Nanobody variants against a translation elongation factor-like protein

The target was a translation elongation factor-like protein, possibly a single domain of it: MEEEQAQKDFGEEVGKVTHFFANINVAVIKLTEGELEDGDTIRIKGATTDFEQDVKSMQIDHEDIEKAEKGQEFGMKVKDRVRKHDKVYKT

The starting nanobody, numbered sequentially rather than by an antibody scheme, was: QLQLVESGGGLVQAGGSMRLSCAASGSIYKKRIGWHRQAPGKQRELVAAIKREEITYDDSVKGRFTISRDNTKNTVYLQMNSLKVEDTAVYYCARLRSSNPKAYYWGQGTQVTVSS

The two are predicted to dock like this:
């Protein structure tokens, strides 16, 4: 649940989860603002989700990418379950 | 992409020491940066890498080589002590993937030659 949460200082909101492949723990993330690089730290937060992790193993079309830019949709391994619409913050 | 420029290589006698430097054109704290080497006739192999506070060494250099980083100078160092002839190689600084030792890109390389 969560419709609207009070904005806390979690860092810059950069995207959202659009899909999750539970069997391989891969989130699909659409970047809506800013950019992410391999090695950045992100927080993924939603009604049932709240954790931080490093950005690593980002892929588009099965190719590893060093950097994701605004408008791109990419896959990334995540350490815990995420859900569609969970927000992604760059910390 | 970061520019990575290696320096510090050269000729050294076995048992000696040498420090390599890798100057980067931008911030490196969050990025996995490291050193690979390629001896004649051999495949390029990971030597050491650093990302944030995490450091990795190849077993063949543990205890002899030390990787470090100066975030204000955006520079990664490889201190090589107790050098052996088998350490002779071209040493490459690289921007590495966070999840495995493969590189996104390399510097130009610097030759290290250890003579007996």
């Amino acid at each position: 649940m969560e419709e609207e949460q009070a904005q806390k200082d979690f860092g810059e909101e950069v995207g959202k989860v659009t899909h999750f492949f539970a069997n391989i723990n891969v989130a699909v993330i659409k970047l809506t603002e800013g950019e992410l690089e391999d090695g950045d730290t992100i927080r993924i937060k939603g009604a049932t989700t709240d954790f931080e992790q490093d950005v690593k193993s980002m892929q588009i079309d099965h190719e590893d990418i060093e950097k994701a830019e605004k408008g791109q949709e990419f896959g990334m391994k995540v350490k815990d379950r995420v859900r569609k619409h969970d927000k992604v913050y760059k910390t | 992409q970061l520019q990575l420029v290696e320096s510090g290589g050269g000729l050294v006698q076995a048992g000696g020491s040498m420090r390599l430097s890798c100057a980067a054109s931008g911030s490196i704290y969050k990025k996995r940066i490291g050193w690979h080497r390629q001896a004649p006739g051999k495949q390029r192999e990971l030597v050491a890498a650093i990302k944030r506070e995490e450091i990795t060494y190849d077993d063949s250099v543990k205890g002899r080589f030390t990787i470090s980083r100066d975030n204000t100078k955006n520079t990664v160092y490889l201190q090589m002590n107790s050098l052996k002839v088998e350490d002779t190689a071209v040493y490459y600084c690289a921007r590495l993937r966070s999840s495995n030792p493969k590189a996104y890109y390399w510097g130009q390389g610097t030759q290290v030659t250890v003579s007996s």

All structures and binding effects here were predicted by computation, and none was measured.

The first variant carried K30G/R52Q. Binder Lys30 in CDR1 had grazed target Asp38, Gly39 and Asp40, while binder Arg52 in CDR2 had hydrogen-bonded to target Thr41 and the Gly39 backbone and formed a salt bridge with Asp54. Benchmarked against the template (the best design so far, initially the starting nanobody), the variant ranked far lower for predicted binding. No reliable pose emerged. Removing two positive charges beside an acidic surface probably hurt, though the edits could not be separated.

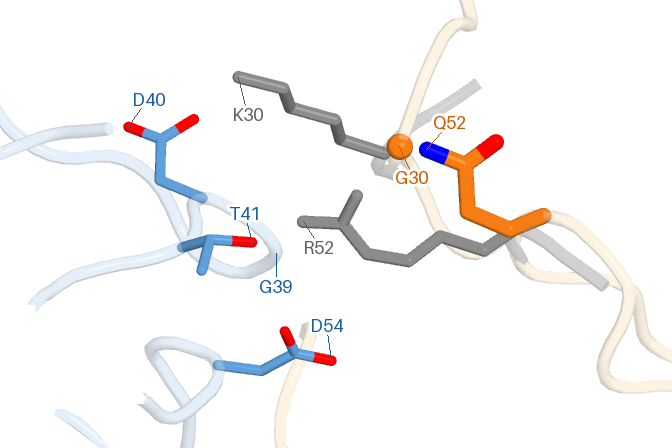
K30G/R52Q laid onto the template's pose, with old side chains gray, new ones orange, and target Gly39, Asp40, Thr41 and Asp54 blue. In every panel, a dashed line is a polar contact in that particular model; a bond that most other predictions lack is treated as absent in the text.

R52Y changed only the binder arginine that had engaged target Gly39, Thr41 and Asp54. There was reason to expect that it made binding weaker. The tyrosine could not be placed with confidence. A phenol can donate a hydrogen bond but cannot form a salt bridge, so lost charge was a plausible cause.

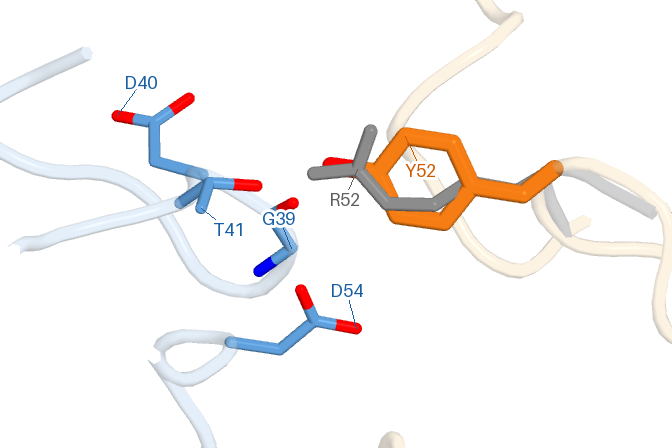
R52Y overlaid on the template's pose beside target Gly39, Asp40, Thr41 and Asp54.

K30H/L96Y replaced binder Lys30, at the edge of target Asp38 to Asp40, and Leu96 in CDR3, which had brushed target Asp38. Compared with the template, the pair was predicted to reduce affinity greatly. The binding geometry was uncertain. A mostly neutral histidine may have been a poor substitute for lysine, or the larger tyrosine may have disturbed the loop.

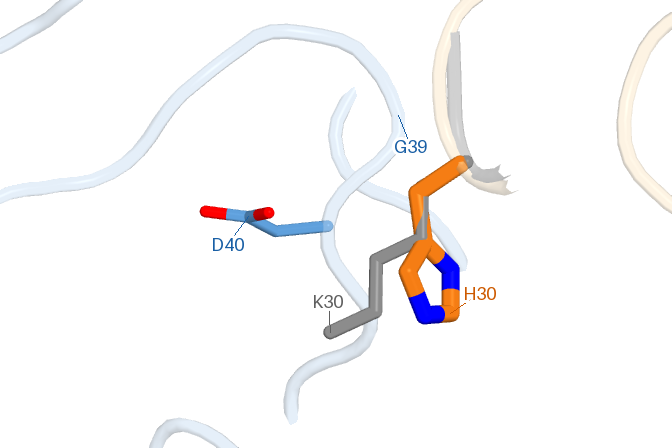
K30H on the template's pose, near target Gly39 and Asp40.

Y104R/Y105R exchanged two CDR3 tyrosines. Binder Tyr104 had rested against target Asp38, Ile65 and Glu66, hydrogen-bonding to Asp38 and the Ile65 backbone, whereas binder Tyr105 had only skimmed Glu66. Against the template, the variant ranked much lower for modelled binding. Its contacts could not be assigned reliably. Extra positive charge apparently did not make up for lost aromatic packing, even on this acidic patch.

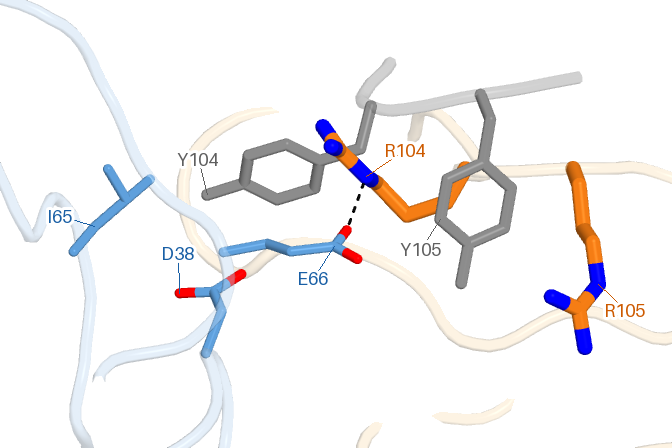
Y104R/Y105R with target Asp38, Ile65 and Glu66.

K51V/R52K altered two CDR2 residues that had each formed a salt bridge with target Asp54, the arginine also bonding to target Gly39 and Thr41. Binding was expected to be neither appreciably stronger nor weaker, and the template was retained. Binder Val51 made no lasting contact, while Lys52 kept the salt bridge without the hydrogen bonds. This suggested that one positive side chain facing target Asp54 could suffice.

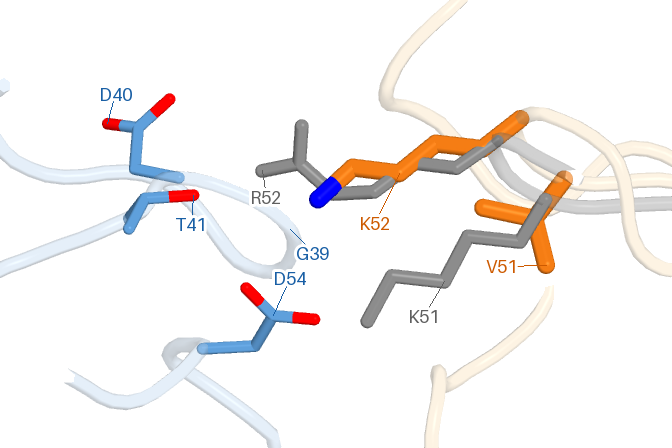
K51V/R52K with target Gly39, Asp40, Thr41 and Asp54.

R95N shortened a CDR3 arginine that had hydrogen-bonded to the backbone of target Asp38 and lain against Glu66 in a salt bridge. Relative to the template, it was predicted to reduce affinity sharply. No dependable pose was found. Asparagine probably lacked both the reach and the charge to link those two target loop residues.

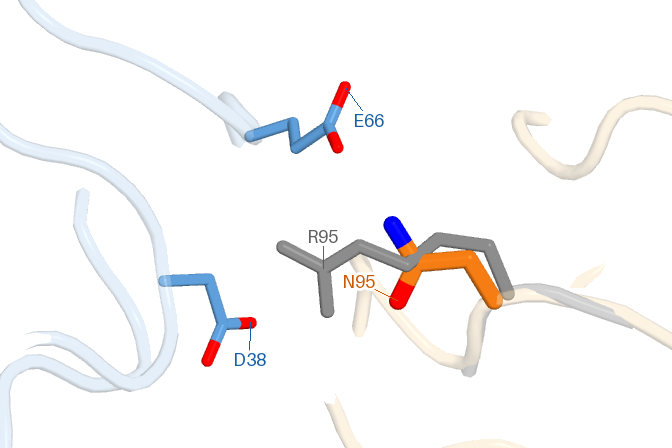
R95N laid onto the template's pose beside target Asp38 and Glu66.

R97K/S98G changed adjacent CDR3 residues. Binder Arg97 had packed and paired its charge with target Asp64, and binder Ser98 had leaned on target Lys56 while hydrogen-bonding to Asp38 through both backbone and side chain. There was reason to expect much weaker binding. The complex was poorly defined. Since lysine kept the charge, the loss might have reflected the missing guanidinium group, the missing hydroxyl or a loop loosened by glycine.

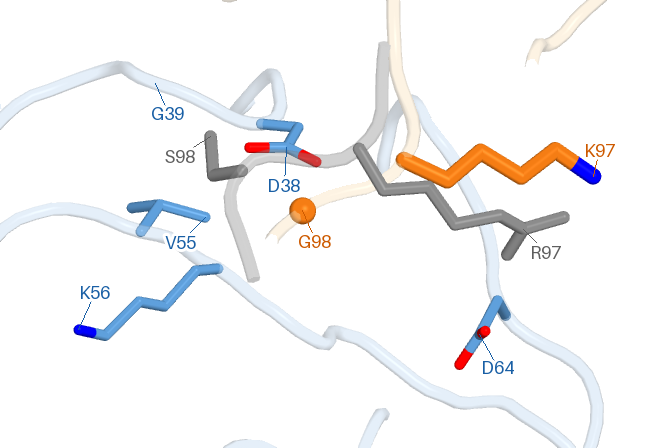
R97K/S98G on the template's pose, with target Asp38, Lys56 and Asp64.

L96I/S98R replaced binder Leu96, marginally in contact with target Asp38, and binder Ser98, which had touched both Asp38 and Lys56. Benchmarked against the template, the variant ranked far lower for computed binding. It gave no trustworthy pose. Arginine may have been too large for the serine's place or repelled by target Lys56, although the branched isoleucine could also have contributed.

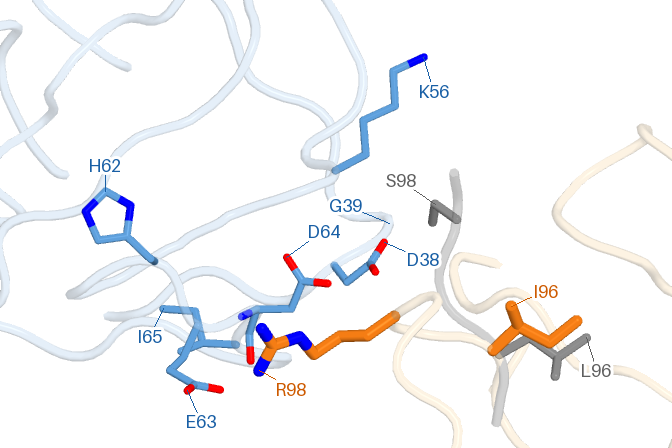
L96I/S98R overlaid on the template's pose near target Asp38, Lys56, His62 and Asp64.

K51R exchanged the CDR2 lysine that had formed a salt bridge with target Asp54. The edit was expected to make binding stronger, and this variant became the template. Binder Arg51 kept the salt bridge and added a hydrogen bond to the backbone of target Gly39. Its broad guanidinium group could serve both partners, which seemingly outweighed the nearby like charge of target Lys56.

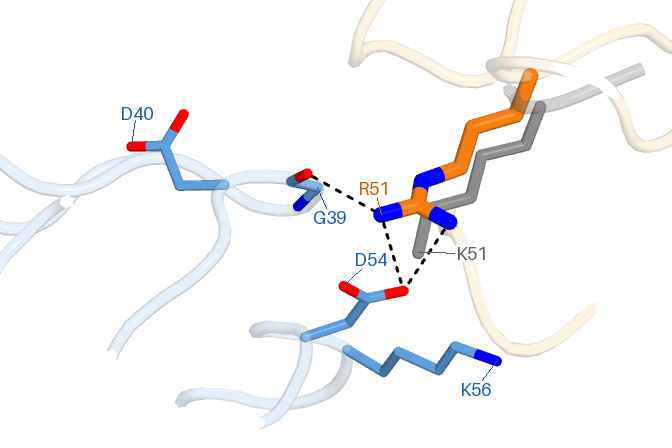
K51R with target Gly39, Asp40, Asp54 and Lys56.

K30V removed the CDR1 lysine that lightly touched target Asp38, Gly39, Asp40 and Thr91 in this template. On its own, the edit was predicted to reduce affinity greatly. Valine's position remained uncertain. The lysine's faint contacts did not explain so large an effect, but longer-range attraction to the aspartates or an influence on CDR1 shape might have.

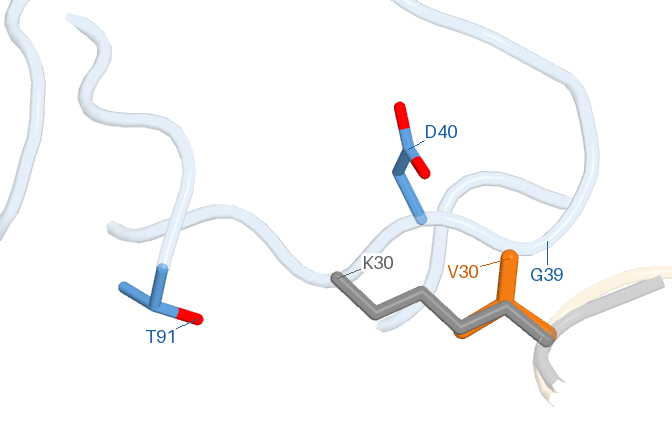
K30V on the template's pose, beside target Gly39, Asp40 and Thr91.

S98E put glutamate in place of the binder serine that had hydrogen-bonded to target Asp38 and rested on Lys56. The variant ranked far below the template for predicted binding. No convincing arrangement emerged. Repulsion from target Asp38 was plausible, and together with the glycine and arginine variants, the result suggested a need for a small hydrogen-bonding side chain.

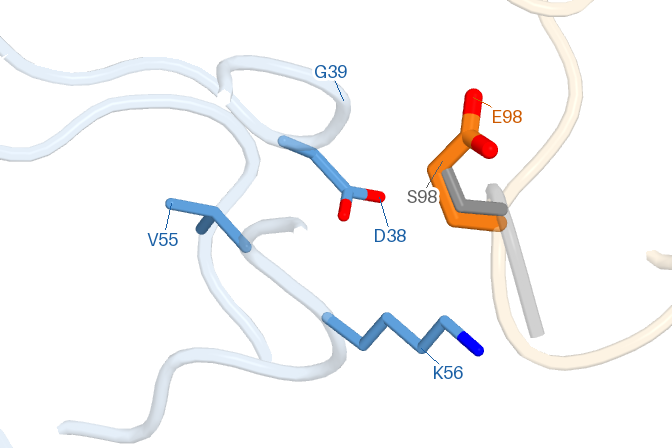
S98E with target Asp38, Gly39, Val55 and Lys56.

K102R/Y104W edited CDR3 at Lys102, which had no persistent target contact, and Tyr104, which had hydrogen-bonded to target Asp38 and covered Asp38, Ile65 and Glu66. There was reason to expect stronger binding, and both edits joined K51R in the template. Binder Trp104 preserved those contacts and extended its packing to target Asp64, which binder Arg102 just reached. Binder Lys30 also gained a hydrogen bond to the backbone of target Thr91. The wider indole ring, still a hydrogen-bond donor, offered one explanation, but neither edit was tested alone.

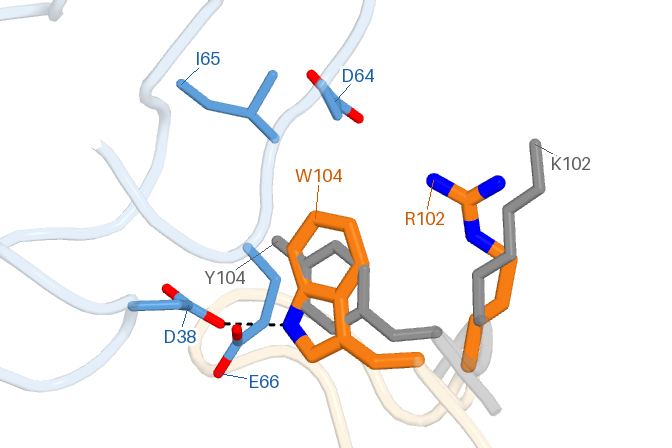
K102R/Y104W with target Asp38, Asp64, Ile65 and Glu66.

R97S/W104R replaced binder Arg97, the salt-bridge partner of target Asp64, and binder Trp104, which had bonded to target Asp38 and spread across it and Asp64 to Glu66. Compared with the template, the pair was predicted to reduce affinity severely. The pose was unresolved. Net charge was unchanged, so the placement of the charge, the aromatic surface or both probably mattered.

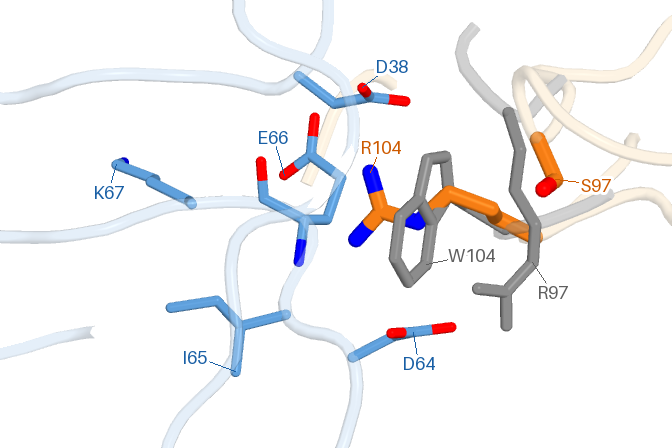
R97S/W104R laid onto the template's pose with target Asp38, Asp64, Ile65 and Glu66.

R52T/S99D changed binder Arg52, by then hydrogen-bonded to target Gly39 and Thr41 without its earlier salt bridge, and Ser99 in CDR3, which had grazed target Lys56. Against the template, the variant ranked much lower for modelled binding. Its contacts could not be established. Threonine may have fallen short of the arginine's partners, and both edits made the binder less positive opposite an acidic site.

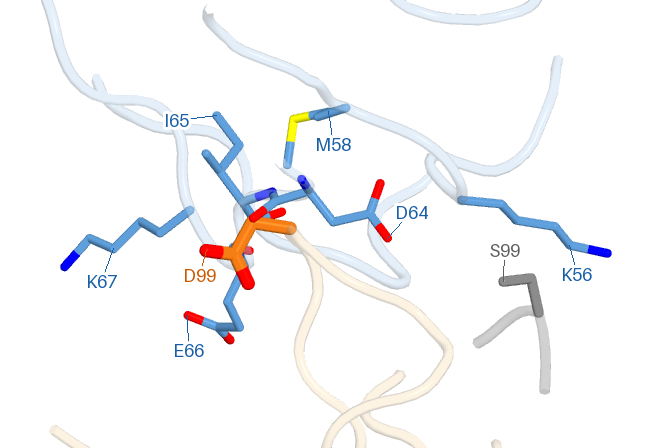
S99D on the template's pose, near target Lys56, Met58, Asp64 and Glu66.

R51Q/L96Y replaced binder Arg51, which had engaged target Gly39 and Asp54, and binder Leu96, on the fringe of target Asp38. Binding was expected to become far weaker. No reliable complex was obtained. Glutamine could not keep the salt bridge, but a neutral residue at binder position 51 had been tolerated in K51V/R52K. Tyrosine at position 96, present in two unfavorable variants, was therefore also a possible cause.

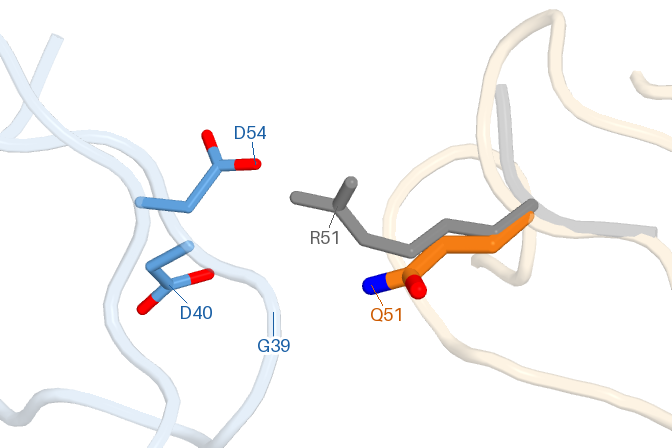
R51Q overlaid on the template's pose beside target Gly39, Asp40 and Asp54.

S99A/P101N altered CDR3 at Ser99, in slight contact with target Lys56, and Pro101, which had no regular target partner. Compared with the template, the pair was predicted to enhance affinity, and both edits were carried forward. Binder Ala99 still only brushed target Lys56, and binder Asn101 found no steady partner. The contacts did not explain the gain, though a change in the loop's preferred shape was conceivable.

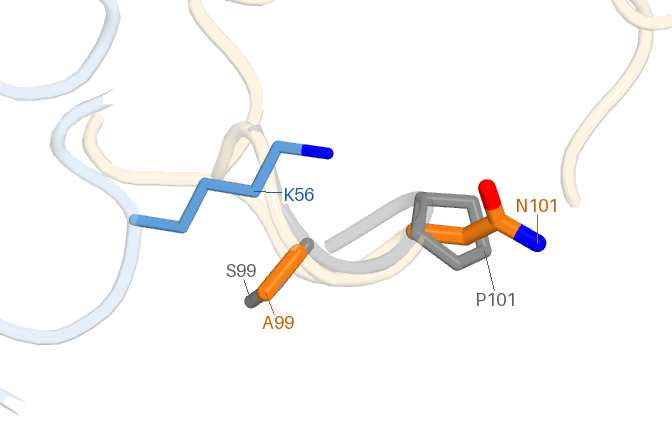
S99A/P101N with target Lys56.

R95N/W104N replaced binder Arg95, which now formed salt bridges with target Asp38 and Glu66, and binder Trp104, which lay over target Asp38 and Asp64 to Glu66. Benchmarked against the template, the variant ranked far lower for predicted binding. The nanobody adopted a different pose, in which its Asn95 had no stable contact and its Asn104 scarcely reached target Glu52. Two short, neutral side chains presumably could not hold CDR3 at the original site.

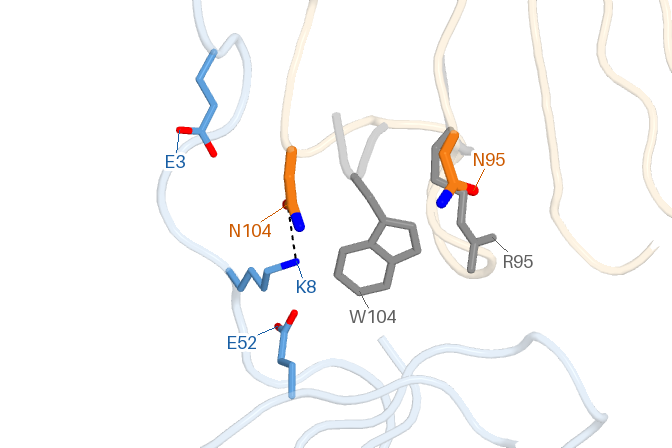
R95N/W104N with the template laid onto the variant's pose, showing target Glu3, Lys8 and Glu52.

The best design overall carried K51R/S99A/P101N/K102R/Y104W. It ranked far above the starting nanobody for predicted binding, and its interface was modelled with confidence.

Its sequence was: QLQLVESGGGLVQAGGSMRLSCAASGSIYKKRIGWHRQAPGKQRELVAAIRREEITYDDSVKGRFTISRDNTKNTVYLQMNSLKVEDTAVYYCARLRSANNRAWYWGQGTQVTVSS

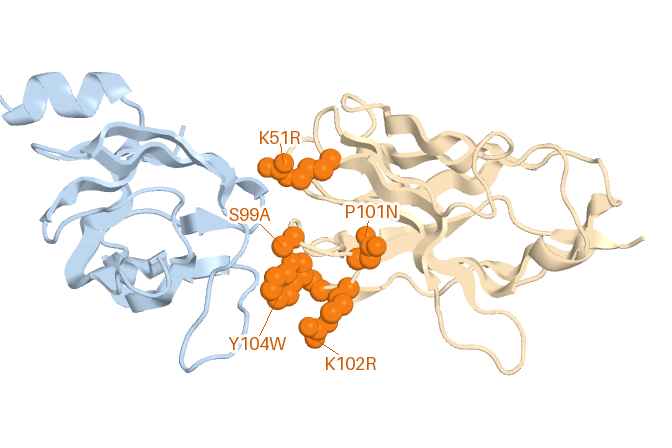
The whole final complex, with the target pale blue, the binder pale orange and side chains that differ from the start as orange spheres.

The predictions favored a binder that met this acidic site with long, positive side chains in particular places. In CDR3, Arg95 linked target Asp38 and Glu66, and binder Arg97 paired with target Asp64. In CDR2, Arg51 engaged target Gly39 and Asp54, and binder Arg52 bonded to target Gly39 and Thr41. In CDR1, Lys31 paired with target Glu37 but was never varied, while binder Lys30 mattered more than its contacts implied.

Around target Asp38, the predictions also favored a small hydrogen-bonding serine at binder position 98 and a broad aromatic donor at 104, with tryptophan alongside Arg102 faring best. Binder Ala99 and Asn101 were favored as a pair despite making almost no contact. The predictions argued against neutral replacements at binder positions 30, 52 and 95 and against long, charged residues at 98. On the evidence of paired edits only, they also discouraged replacing binder Leu96 or Arg97, adding an acid at 99, or giving up the ring at 104, even for another positive charge.